# Side-chain substitutions in a minibinder against Acinetobacter SecB

The target was the preprotein translocase subunit SecB from Acinetobacter.

Target sequence: MSKAKSPINEALENIFLKNILLKSIRAENHHFDVELNPDIKYKVLLKHKVIQSSLLESTDHSQHLLRVSLSYGVKWVAEEDASKELAIIEADYMAEYKLKKVISDEAVDAFCLKNTGHNVWPYWRELVSTTTQRLGLPNLTLPLQKPVKES

Starting binder sequence: MTEKKIRITPRDKDGKVLLPEDQQPEINLFEDDDGDIWIEYDPSVDQDDPNIQLVTLIPVGGGKNPSAILFAPAGVDIDALEEQFQELVNQ

Computed backbone of the complex, before any changes:
């Protein structure tokens, strides 16, 4: 039956990582100093979204690229008022993939939503770790995204 | 910033509730003026606990829809969890 293969499996067989680029970074410490103010209470907020995707084709139609833009963020906000930003790190990434052959739009969409964030996550983890140190922020080691086992 | 709280009931693929009601995660969502969704994150959770896994939830609808990062019990049906999350976020 032609649908024995799920859209995500169709994508995984045909989409190969070419590059991950950091497109932009914003990092600010707005006077957040736990050593000077040890009683400060704050929340940590995370952002993760797929901004857009683009499927590009060579002029002779023989080569296909998928570019996915993602946005990540972490910010420290006052516990009493989440509008009060104490510090922030934001980054936009572009993940670029080569397609072995044309695949369904459904397979591309599933990949963009389910896999690209997983591919970029280690880059984001490293950026947060080094940037918190440079800004004098409390150390923050983001978790590993472990593969989900199929049973 | 606009705050919203939702409660997630993790289920396995057979529909069995995996956590007692008092242990079901609450997710605090904050929408900023640009329309970006921020999720409260608790860095004190033990990442090495084998009964917990990091789950990224991506609601249907493309680039403006929130993604959530949460810890869920092993054996959770991730597709069902994503559907539940999307329904609750859109209420």
């Amino acid at each position: 039956m032609s649908k024995a293969k799920s859209p995500i499996n169709e994508a995984l067989e045909n989409i190969f990582l070419k590059n991950i680029l950091l497109k932009s970074i914003r990092a600010e410490n707005h006077h957040f100093d736990v050593e000077l103010n040890p009683d400060i209470k704050y929340k940590v907020l995370l952002k993760h979204k797929v901004i857009q995707s683009s499927l590009l084709e060579s002029t002779d139609h023989s080569q296909h690229l998928l570019r996915v833009s993602l946005s990540y963020g972490v910010k420290w906000v006052a516990e009493e008022d989440a509008s009060k930003e104490l510090a922030i790190i934001e980054a936009d990434y572009m993940a670029e993939y080569k397609l072995k052959k044309v695949i369904s739009d459904e397979a591309v969409d599933a990949f963009c939503l389910k896999n690209t964030g997983h591919n970029v996550w280690p880059y984001w983890r490293e950026l947060v770790s080094t940037t918190t140190q440079r800004l004098g922020l409390p150390n923050l080691t983001l978790p590993l995204q472990k593969p989900v086992k199929e049973s | 910033m606009t705050e919203k709280k939702i409660r997630i009931t993790p289920r396995d693929k057979d529909g069995k509730v995996l956590l007692p009601e008092d242990q079901q995660p609450e997710i605090n969502l904050f929408e900023d003026d640009d329309g970006d969704i921020w999720i409260e994150y608790d860095p004190s959770v033990d990442q090495d606990d084998p009964n917990i896994q990091l789950v990224t939830l991506i609601p249907v609808g493309g680039g403006k829809n929130p993604s959530a990062i949460l810890f869920a019990p092993a054996g959770v049906d991730i597709d069902a969890l994503e559907e539940q999350f999307q329904e609750l976020v859109n209420q």

All structures and binding effects described here were computed, and none was measured.

## The binder's strands and an adjoining loop

Trial 1 combined Asp36→Asn and Ile69→Glu. In the starting binder, Asp36 formed salt bridges with target Lys47 and Lys49, and Ile69 lay against target Trp121. Under this variant, interaction with the target was predicted to be essentially unaffected, so the starting design remained the parent, the best design so far. Asn36 still touched Lys47 but lost the salt bridges, while Glu69 kept the Trp121 contact and hydrogen-bonded to target His48 and Gln145. The gains may have offset the losses.

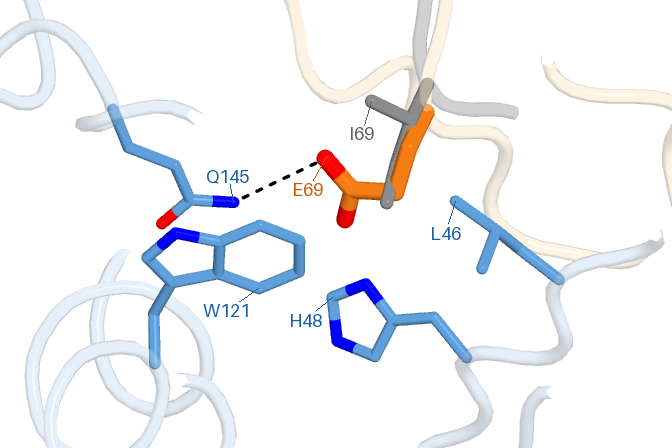
Ile69→Glu is shown with the old side chain in gray, the new one in orange, and target Leu46, His48, Trp121 and Gln145 in blue. Throughout, dashed lines are the polar contacts of just the one model drawn; the text goes by what most predictions agree on, which may be fewer bonds.

Trial 2 made two loop substitutions, Pro43→Phe and Gln47→Glu. Binder Pro43 only grazed target Leu140, whereas Gln47 rested on target Pro143 and made a backbone hydrogen bond to target Lys146. Predicted affinity stayed about the same, and the parent was kept. Phe43 reached target Val44, but Glu47 lost the hydrogen bond and most of its contact with Pro143, so the loop seemed to trade one attachment for another.

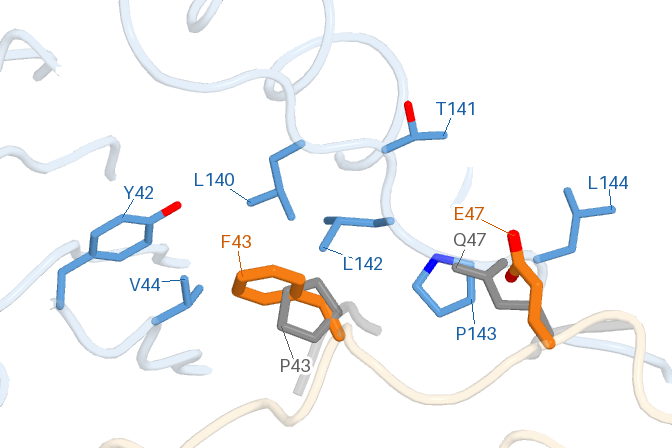
Pro43→Phe and Gln47→Glu are shown with target Val44, Leu140 and Pro143.

Trial 3 made a single change to the binder, Ile69→Tyr, replacing a side chain that touched target Trp121. The predicted outcome for binding was no appreciable change, and the substitution was not retained. Tyr69 contacted target Leu46, His48 and Trp121 and hydrogen-bonded to His48. The contacts did not explain why this broader fit brought no benefit.

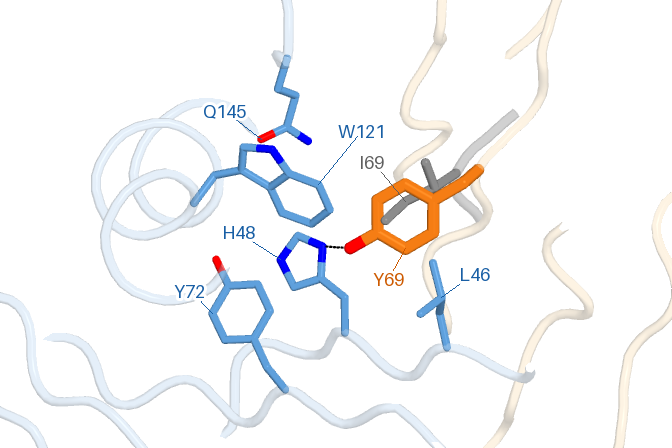
Ile69→Tyr is shown among target Leu46, His48, Tyr72, Trp121 and Gln145.

Trial 4 paired Asp36→Glu with Ile39→Met. Binder Asp36 bridged target Lys47 and Lys49 but sat near the like-charged target Glu90, and Ile39 shared a backbone hydrogen bond with target Leu46. Modelled interaction with the target was largely unaffected, and neither substitution was kept. Glu36 preserved the salt bridges and was no longer close to Glu90. Met39 kept the backbone bond and added packing against Leu46, while binder Met1 lost contact with target Leu45. Conserving the charge and the backbone pairing probably left little net difference.

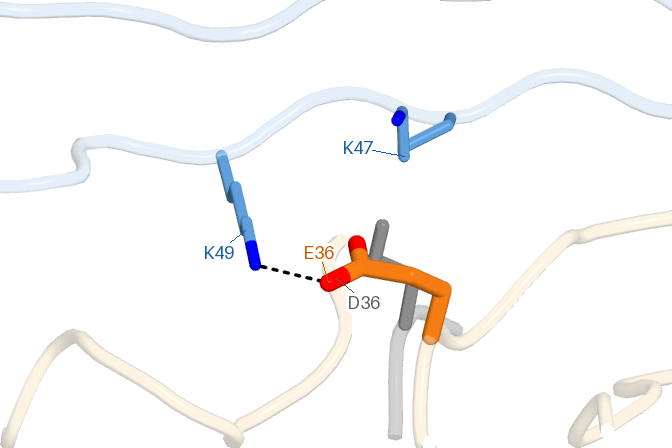
Asp36→Glu is shown beside target Lys47 and Lys49.

Trial 5 introduced Trp38→Tyr and Ile78→Leu. Binder Trp38 covered a broad patch of target strands, comprising Leu45 to Lys47, Gly73 to Lys75, Ile88 and Glu90, and Ile78 touched target Val148. Predicted affinity held roughly level, leaving the parent in place. Leu78 still met Val148, while the smaller Tyr38 retained only Leu45 to Lys47 and Lys75. This suggested that an aromatic ring over that part of the patch might suffice.

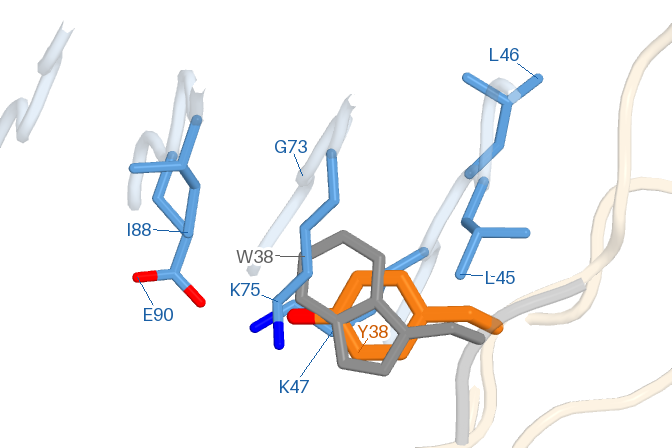
Trp38→Tyr is shown against target Leu45, Leu46, Lys47, Lys75 and Ile88.

In trial 6 the change was Thr56→Asn, at a binder residue that hydrogen-bonded to target Gln145. The computed outcome for binding was little change, and Thr56 stayed. Asn56 lost the bond and only brushed target His48 and Gln145. The bond may have been worth little, as is common when water can satisfy the same polar groups.

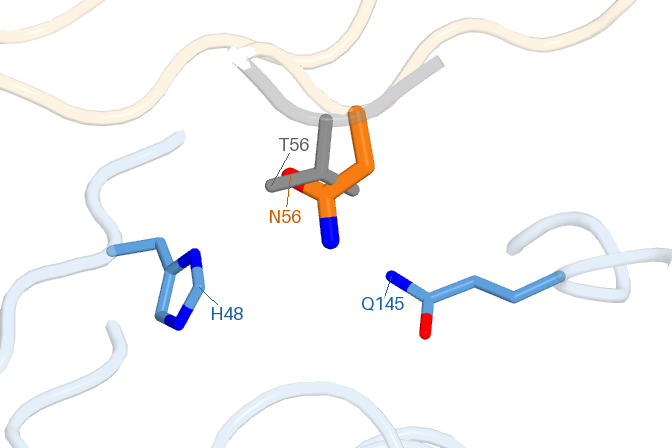
Thr56→Asn is shown with target His48 and Gln145.

Trial 7 combined Leu54→Asn and Ser67→Tyr. Binder Leu54 lay against target Pro143 and Gln145, and Ser67 against target His48. Under this variant, interaction was expected to be about as favourable as before, and the parent was unchanged. Asn54 kept only the Pro143 contact. Tyr67 still met just His48, so its added bulk apparently found no new surface to cover.

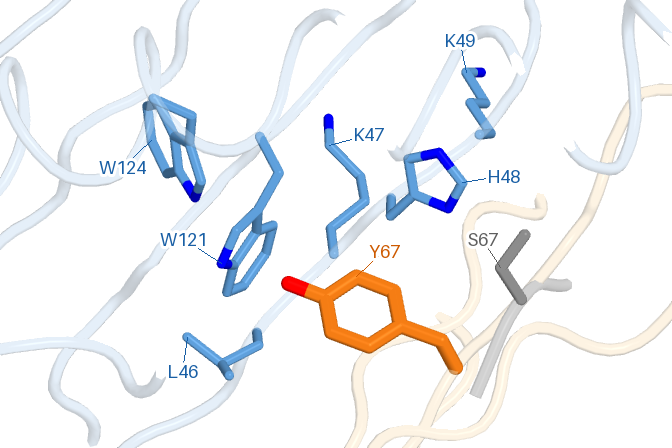
Ser67→Tyr is shown near target Lys47, His48, Lys49 and Trp121.

Trial 8 tested Ile69→Val, shortening the binder side chain that rested on target Trp121. Predicted affinity remained about the same, and the substitution was set aside. Val69 made only glancing contact with target Trp121 and Pro143, and binder Met1 lost its contact with target Leu45. The isoleucine's packing therefore seemed to contribute little.

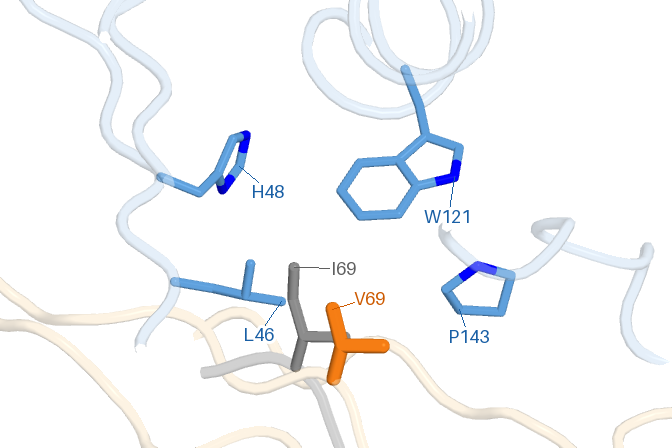
Ile69→Val is shown with target Leu46, His48, Trp121 and Pro143.

## Around target Pro143, Val44 and Leu46

Trial 9 made two changes to the binder, Ile39→Val and Leu54→Phe. Ile39 paired through its backbone with target Leu46, and Leu54 touched target Pro143 and Gln145. The predicted outcome for binding was an improvement, and this variant became the parent. Val39 kept the backbone bond, while Phe54 held the leucine's contacts and also reached target Trp121. Binder Tyr41 gained contact with target Leu142. A phenyl ring suits the flat, nonpolar faces of tryptophan and proline and offered a plausible explanation, although neither substitution was tested alone.

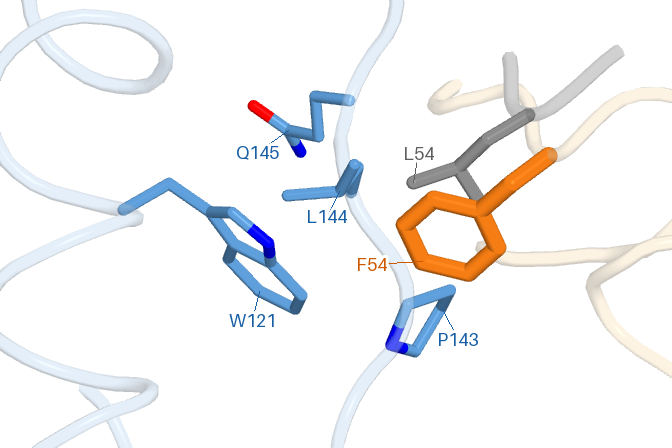
Leu54→Phe is shown with target Trp121, Pro143, Leu144 and Gln145.

Trial 10 tested Tyr41→Met. Binder Tyr41 shared a backbone hydrogen bond with target Val44 and nestled among target Val44, Leu46, Leu142 and Pro143. Under this variant, interaction with the target was predicted to be disfavoured, and Tyr41 was kept. Met41 preserved the backbone bond but exchanged the Leu142 and Pro143 contacts for target Leu140. Nearby, binder Pro43 lost contact with Val44, and binder Gln47 lost its hydrogen bond to the backbone of target Thr141. The rigid ring had probably helped seat this binder loop across the target's strand and loop.

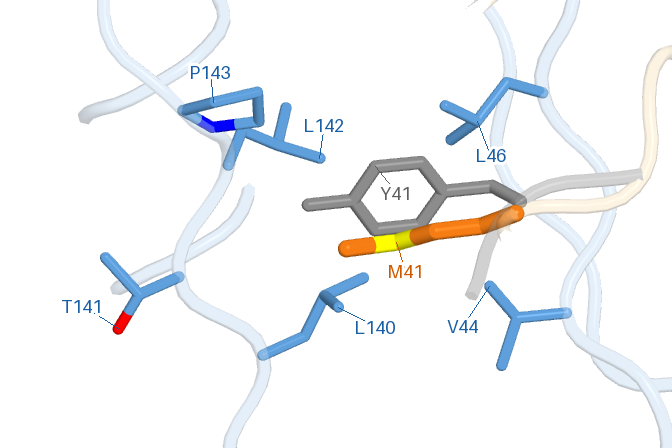
Tyr41→Met is shown among target Val44, Leu46, Leu140, Leu142 and Pro143.

Trial 11 introduced Pro43→Leu, where the binder's proline touched target Val44. Predicted affinity stayed near that of the parent, which was retained. Leu43 contacted target Tyr42 as well as Val44, while binder Tyr41 swapped target Leu142 for Leu140 and binder Ile69 gained target His48. As with phenylalanine in trial 2, a larger hydrophobic residue here appeared to be tolerated without adding much.

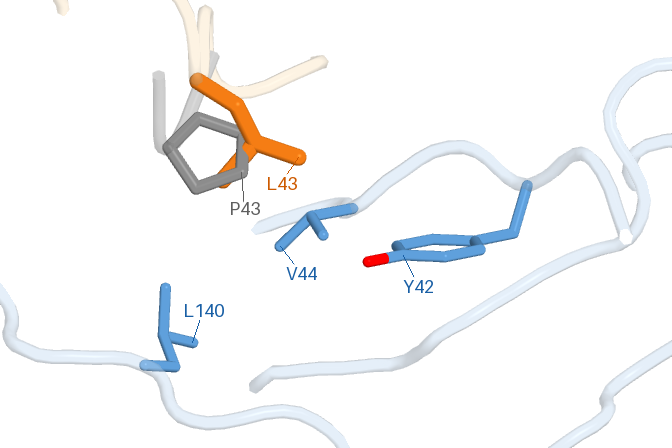
Pro43→Leu is shown beside target Tyr42, Val44 and Leu140.

In trial 12 the binder received Tyr41→Leu and Phe54→Pro. Both aromatic residues touched target Pro143, with Tyr41 also on target Val44, Leu46 and Leu142, and Phe54 on target Trp121 and Gln145. The modelled outcome for binding was a decline, and the pair was discarded. Leu41 reached only Val44 and Leu46, and Pro54 only Pro143. The neighbouring loop contacts lost in trial 10 disappeared again, as did that of binder Trp38 with target Ile88. Either smaller side chain could have been responsible, and proline may also have disturbed its strand.

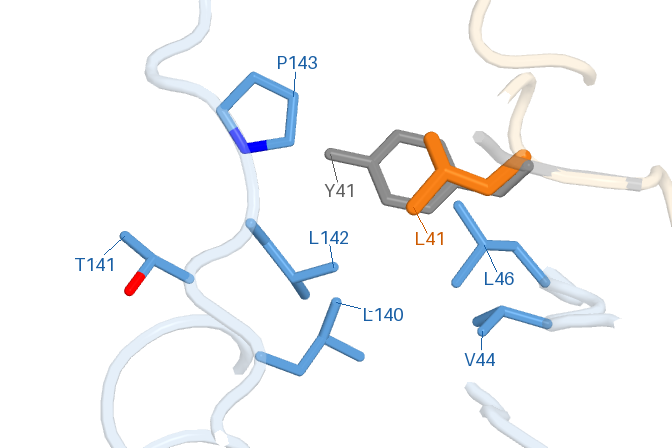
Tyr41→Leu is shown with target Val44, Leu46, Leu142 and Pro143.

## The target's helical surface and the neighbouring strand

Trial 13 combined Val39→Leu and Glu82→Gln. Binder Val39 made the backbone bond to target Leu46, and Glu82, on the binder's helix, formed a salt bridge with target Lys114. Computed interaction with the target was disfavoured, so the parent stood. Leu39 maintained the backbone bond, but Gln82 had no lasting contact with the target. Loss of the charge pair was a possible cause, though an effect of Leu39 could not be excluded.

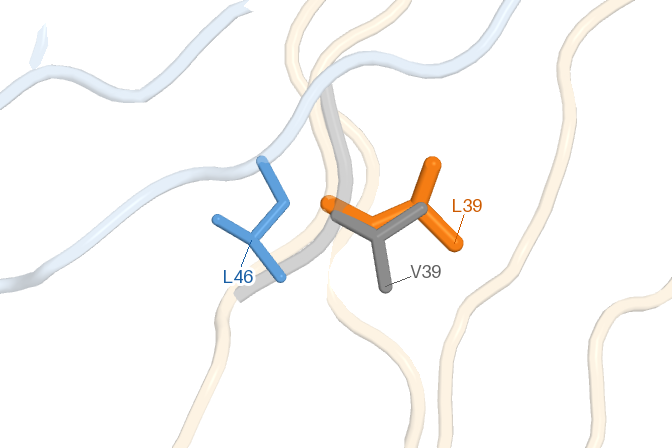
Val39→Leu is shown next to target Leu46.

Trial 14 repeated Ile69→Tyr, now in a parent whose Ile69 rested on target Leu46. Predicted affinity went up, and Tyr69 was carried forward with Val39 and Phe54. The ring spanned target Leu46, His48 and Trp121, linking strand and helix surfaces. Because the same substitution had been neutral in trial 3, its value seemed to depend on its surroundings, perhaps on Phe54 also lying against Trp121.

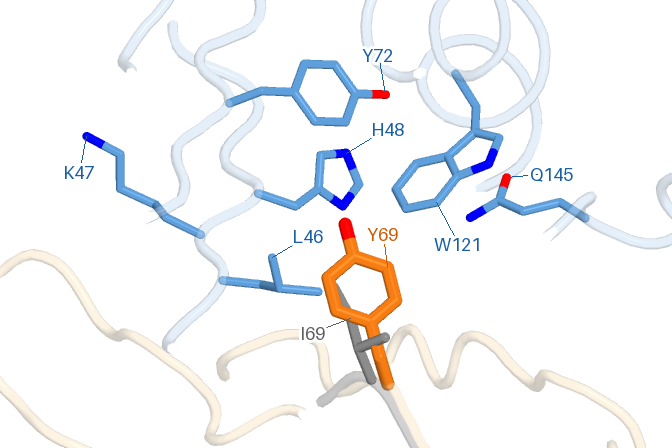
Ile69→Tyr is shown with target Leu46, His48, Tyr72, Trp121 and Gln145.

Trial 15 changed the binder by Thr56→Ser and Pro59→Phe. Thr56 hydrogen-bonded to target Gln145, and Pro59 had no consistent contact with the target. The predicted outcome for binding was an improvement, and both substitutions entered the parent. Ser56 kept the bond, and Phe59 likewise found no stable partner on the target. The new contacts arose elsewhere: binder Asn65 met target Leu113, and binder Ser67 lay against target His48 and formed a backbone hydrogen bond with it. One or both substitutions may have let this segment settle along the target's strand.

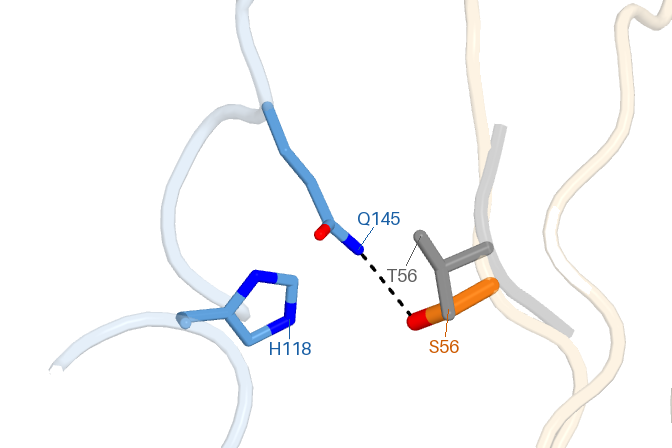
Thr56→Ser is shown with target His118 and Gln145.

Trial 16 paired Met1→Ser with Tyr69→Gln. Binder Met1 touched target Leu45, Lys75 and Ala82 and made a backbone hydrogen bond to target Ser83, while Tyr69 now contacted target His48, Trp121 and Gln145. Under this variant, interaction was predicted to be disfavoured, and neither substitution was adopted. Ser1 merely skimmed Ser83, and Gln69 kept His48 and Trp121 but lost Gln145. Both substitutions removed nonpolar surface, which probably mattered, but their effects could not be separated.

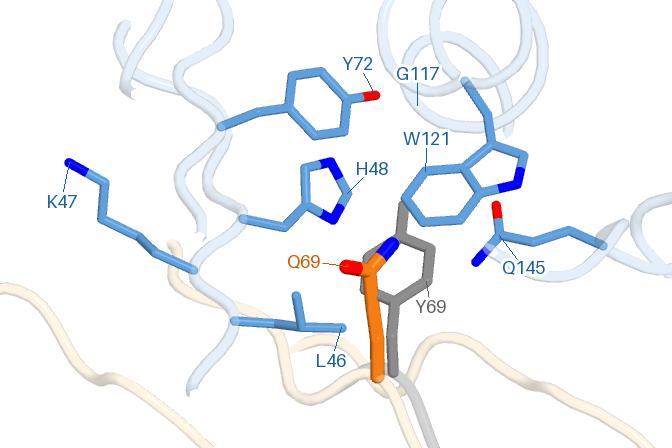
Tyr69→Gln is shown near target Leu46, His48, Trp121 and Gln145.

## The patch formed by target Val44, Leu46 and Leu142

Trial 17 introduced Tyr41→Val and Tyr69→Leu. Binder Tyr41 stretched from target Val44 and Leu46 to Leu142 and Pro143, and Tyr69 lay on target His48, Trp121 and Gln145. Predicted affinity went down sharply, and the parent was kept. Val41 held the backbone bond to Val44 but no longer reached Leu142 or Pro143, while Leu69 exchanged Gln145 for Leu46. The losses at position 41 resembled those in trials 10 and 12, and removing a second ring may have compounded them.

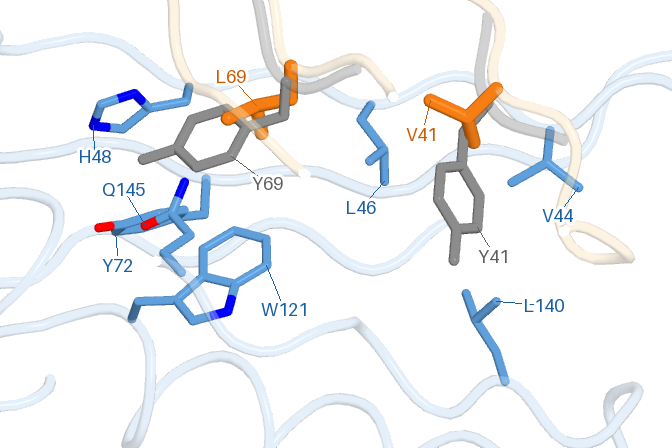
Tyr41→Val and Tyr69→Leu are shown with target Val44, Leu46, His48, Trp121 and Gln145.

In trial 18 the changes were Tyr41→Phe and Glu82→Leu. Binder Tyr41 occupied the same patch, and Glu82 only lightly touched target Lys114 in this parent. The predicted outcome for binding was a large decline, and the variant was dropped. Phe41 kept all of the tyrosine's contacts and added target Leu140, while Leu82 made no persistent contact. Despite some new packing elsewhere, binder Ile58 lost target Lys114, binder Asn65 lost target Leu113, and binder Ser67 lost its backbone bond to target His48. Contacts at position 41 did not explain the result. The missing hydroxyl, the missing negative charge or the more distant rearrangement could each have contributed.

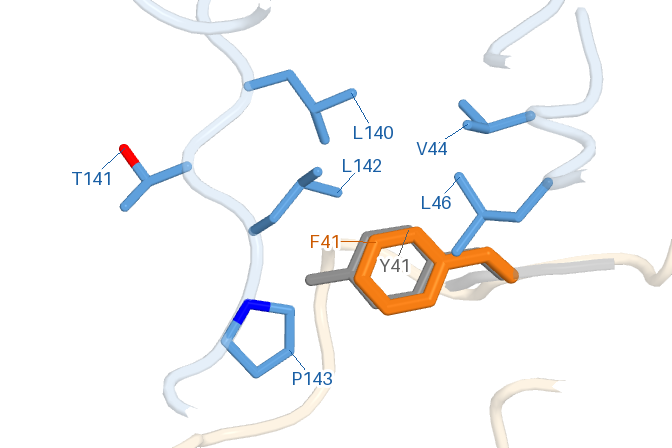
Tyr41→Phe is shown among target Val44, Leu46, Leu140, Leu142 and Pro143.

## The interface as a whole

The best design came from trial 15 and carried Ile39→Val, Leu54→Phe, Thr56→Ser, Pro59→Phe and Ile69→Tyr. Its predicted binding was far better than that of the starting design, and its interface was modelled with confidence.

Final binder sequence: MTEKKIRITPRDKDGKVLLPEDQQPEINLFEDDDGDIWVEYDPSVDQDDPNIQFVSLIFVGGGKNPSAYLFAPAGVDIDALEEQFQELVNQ

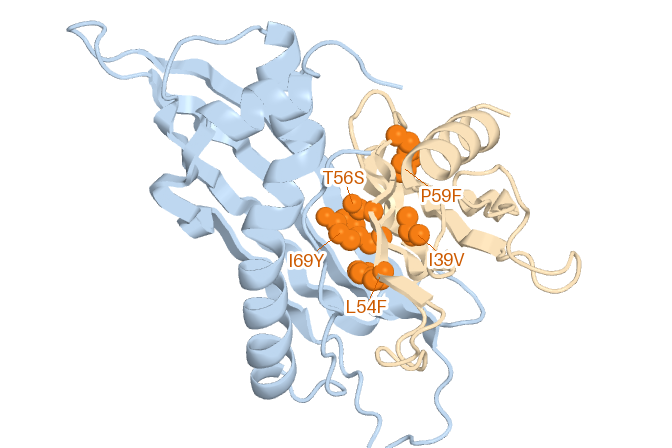
The final complex is shown with the target in pale blue, the binder in pale orange, and side chains that differ from the start as orange spheres.

The predictions favoured a binder that paired its backbone with the target strand from Val44 to Val50, through binder positions 41, 39, 67 and 65, and covered the adjacent nonpolar surface with aromatic rings. Tyrosine was preferred at position 41, where it reached target Leu142 and Pro143. Phe54 and Tyr69 shared target Trp121, with Tyr69 helping only once Val39 and Phe54 were present. Ser56 and Phe59 were favoured as a pair, apparently indirectly. Position 38 accepted tryptophan or tyrosine, and the substitutions tried at positions 36 and 43 made little difference.

The predictions argued most consistently against replacing binder Tyr41, since every variant lacking it was expected to bind less well. On the weaker evidence of paired substitutions, they also favoured keeping methionine at position 1 and an acidic residue at position 82 near target Lys114, and avoiding proline at position 54 or loss of the ring at position 69.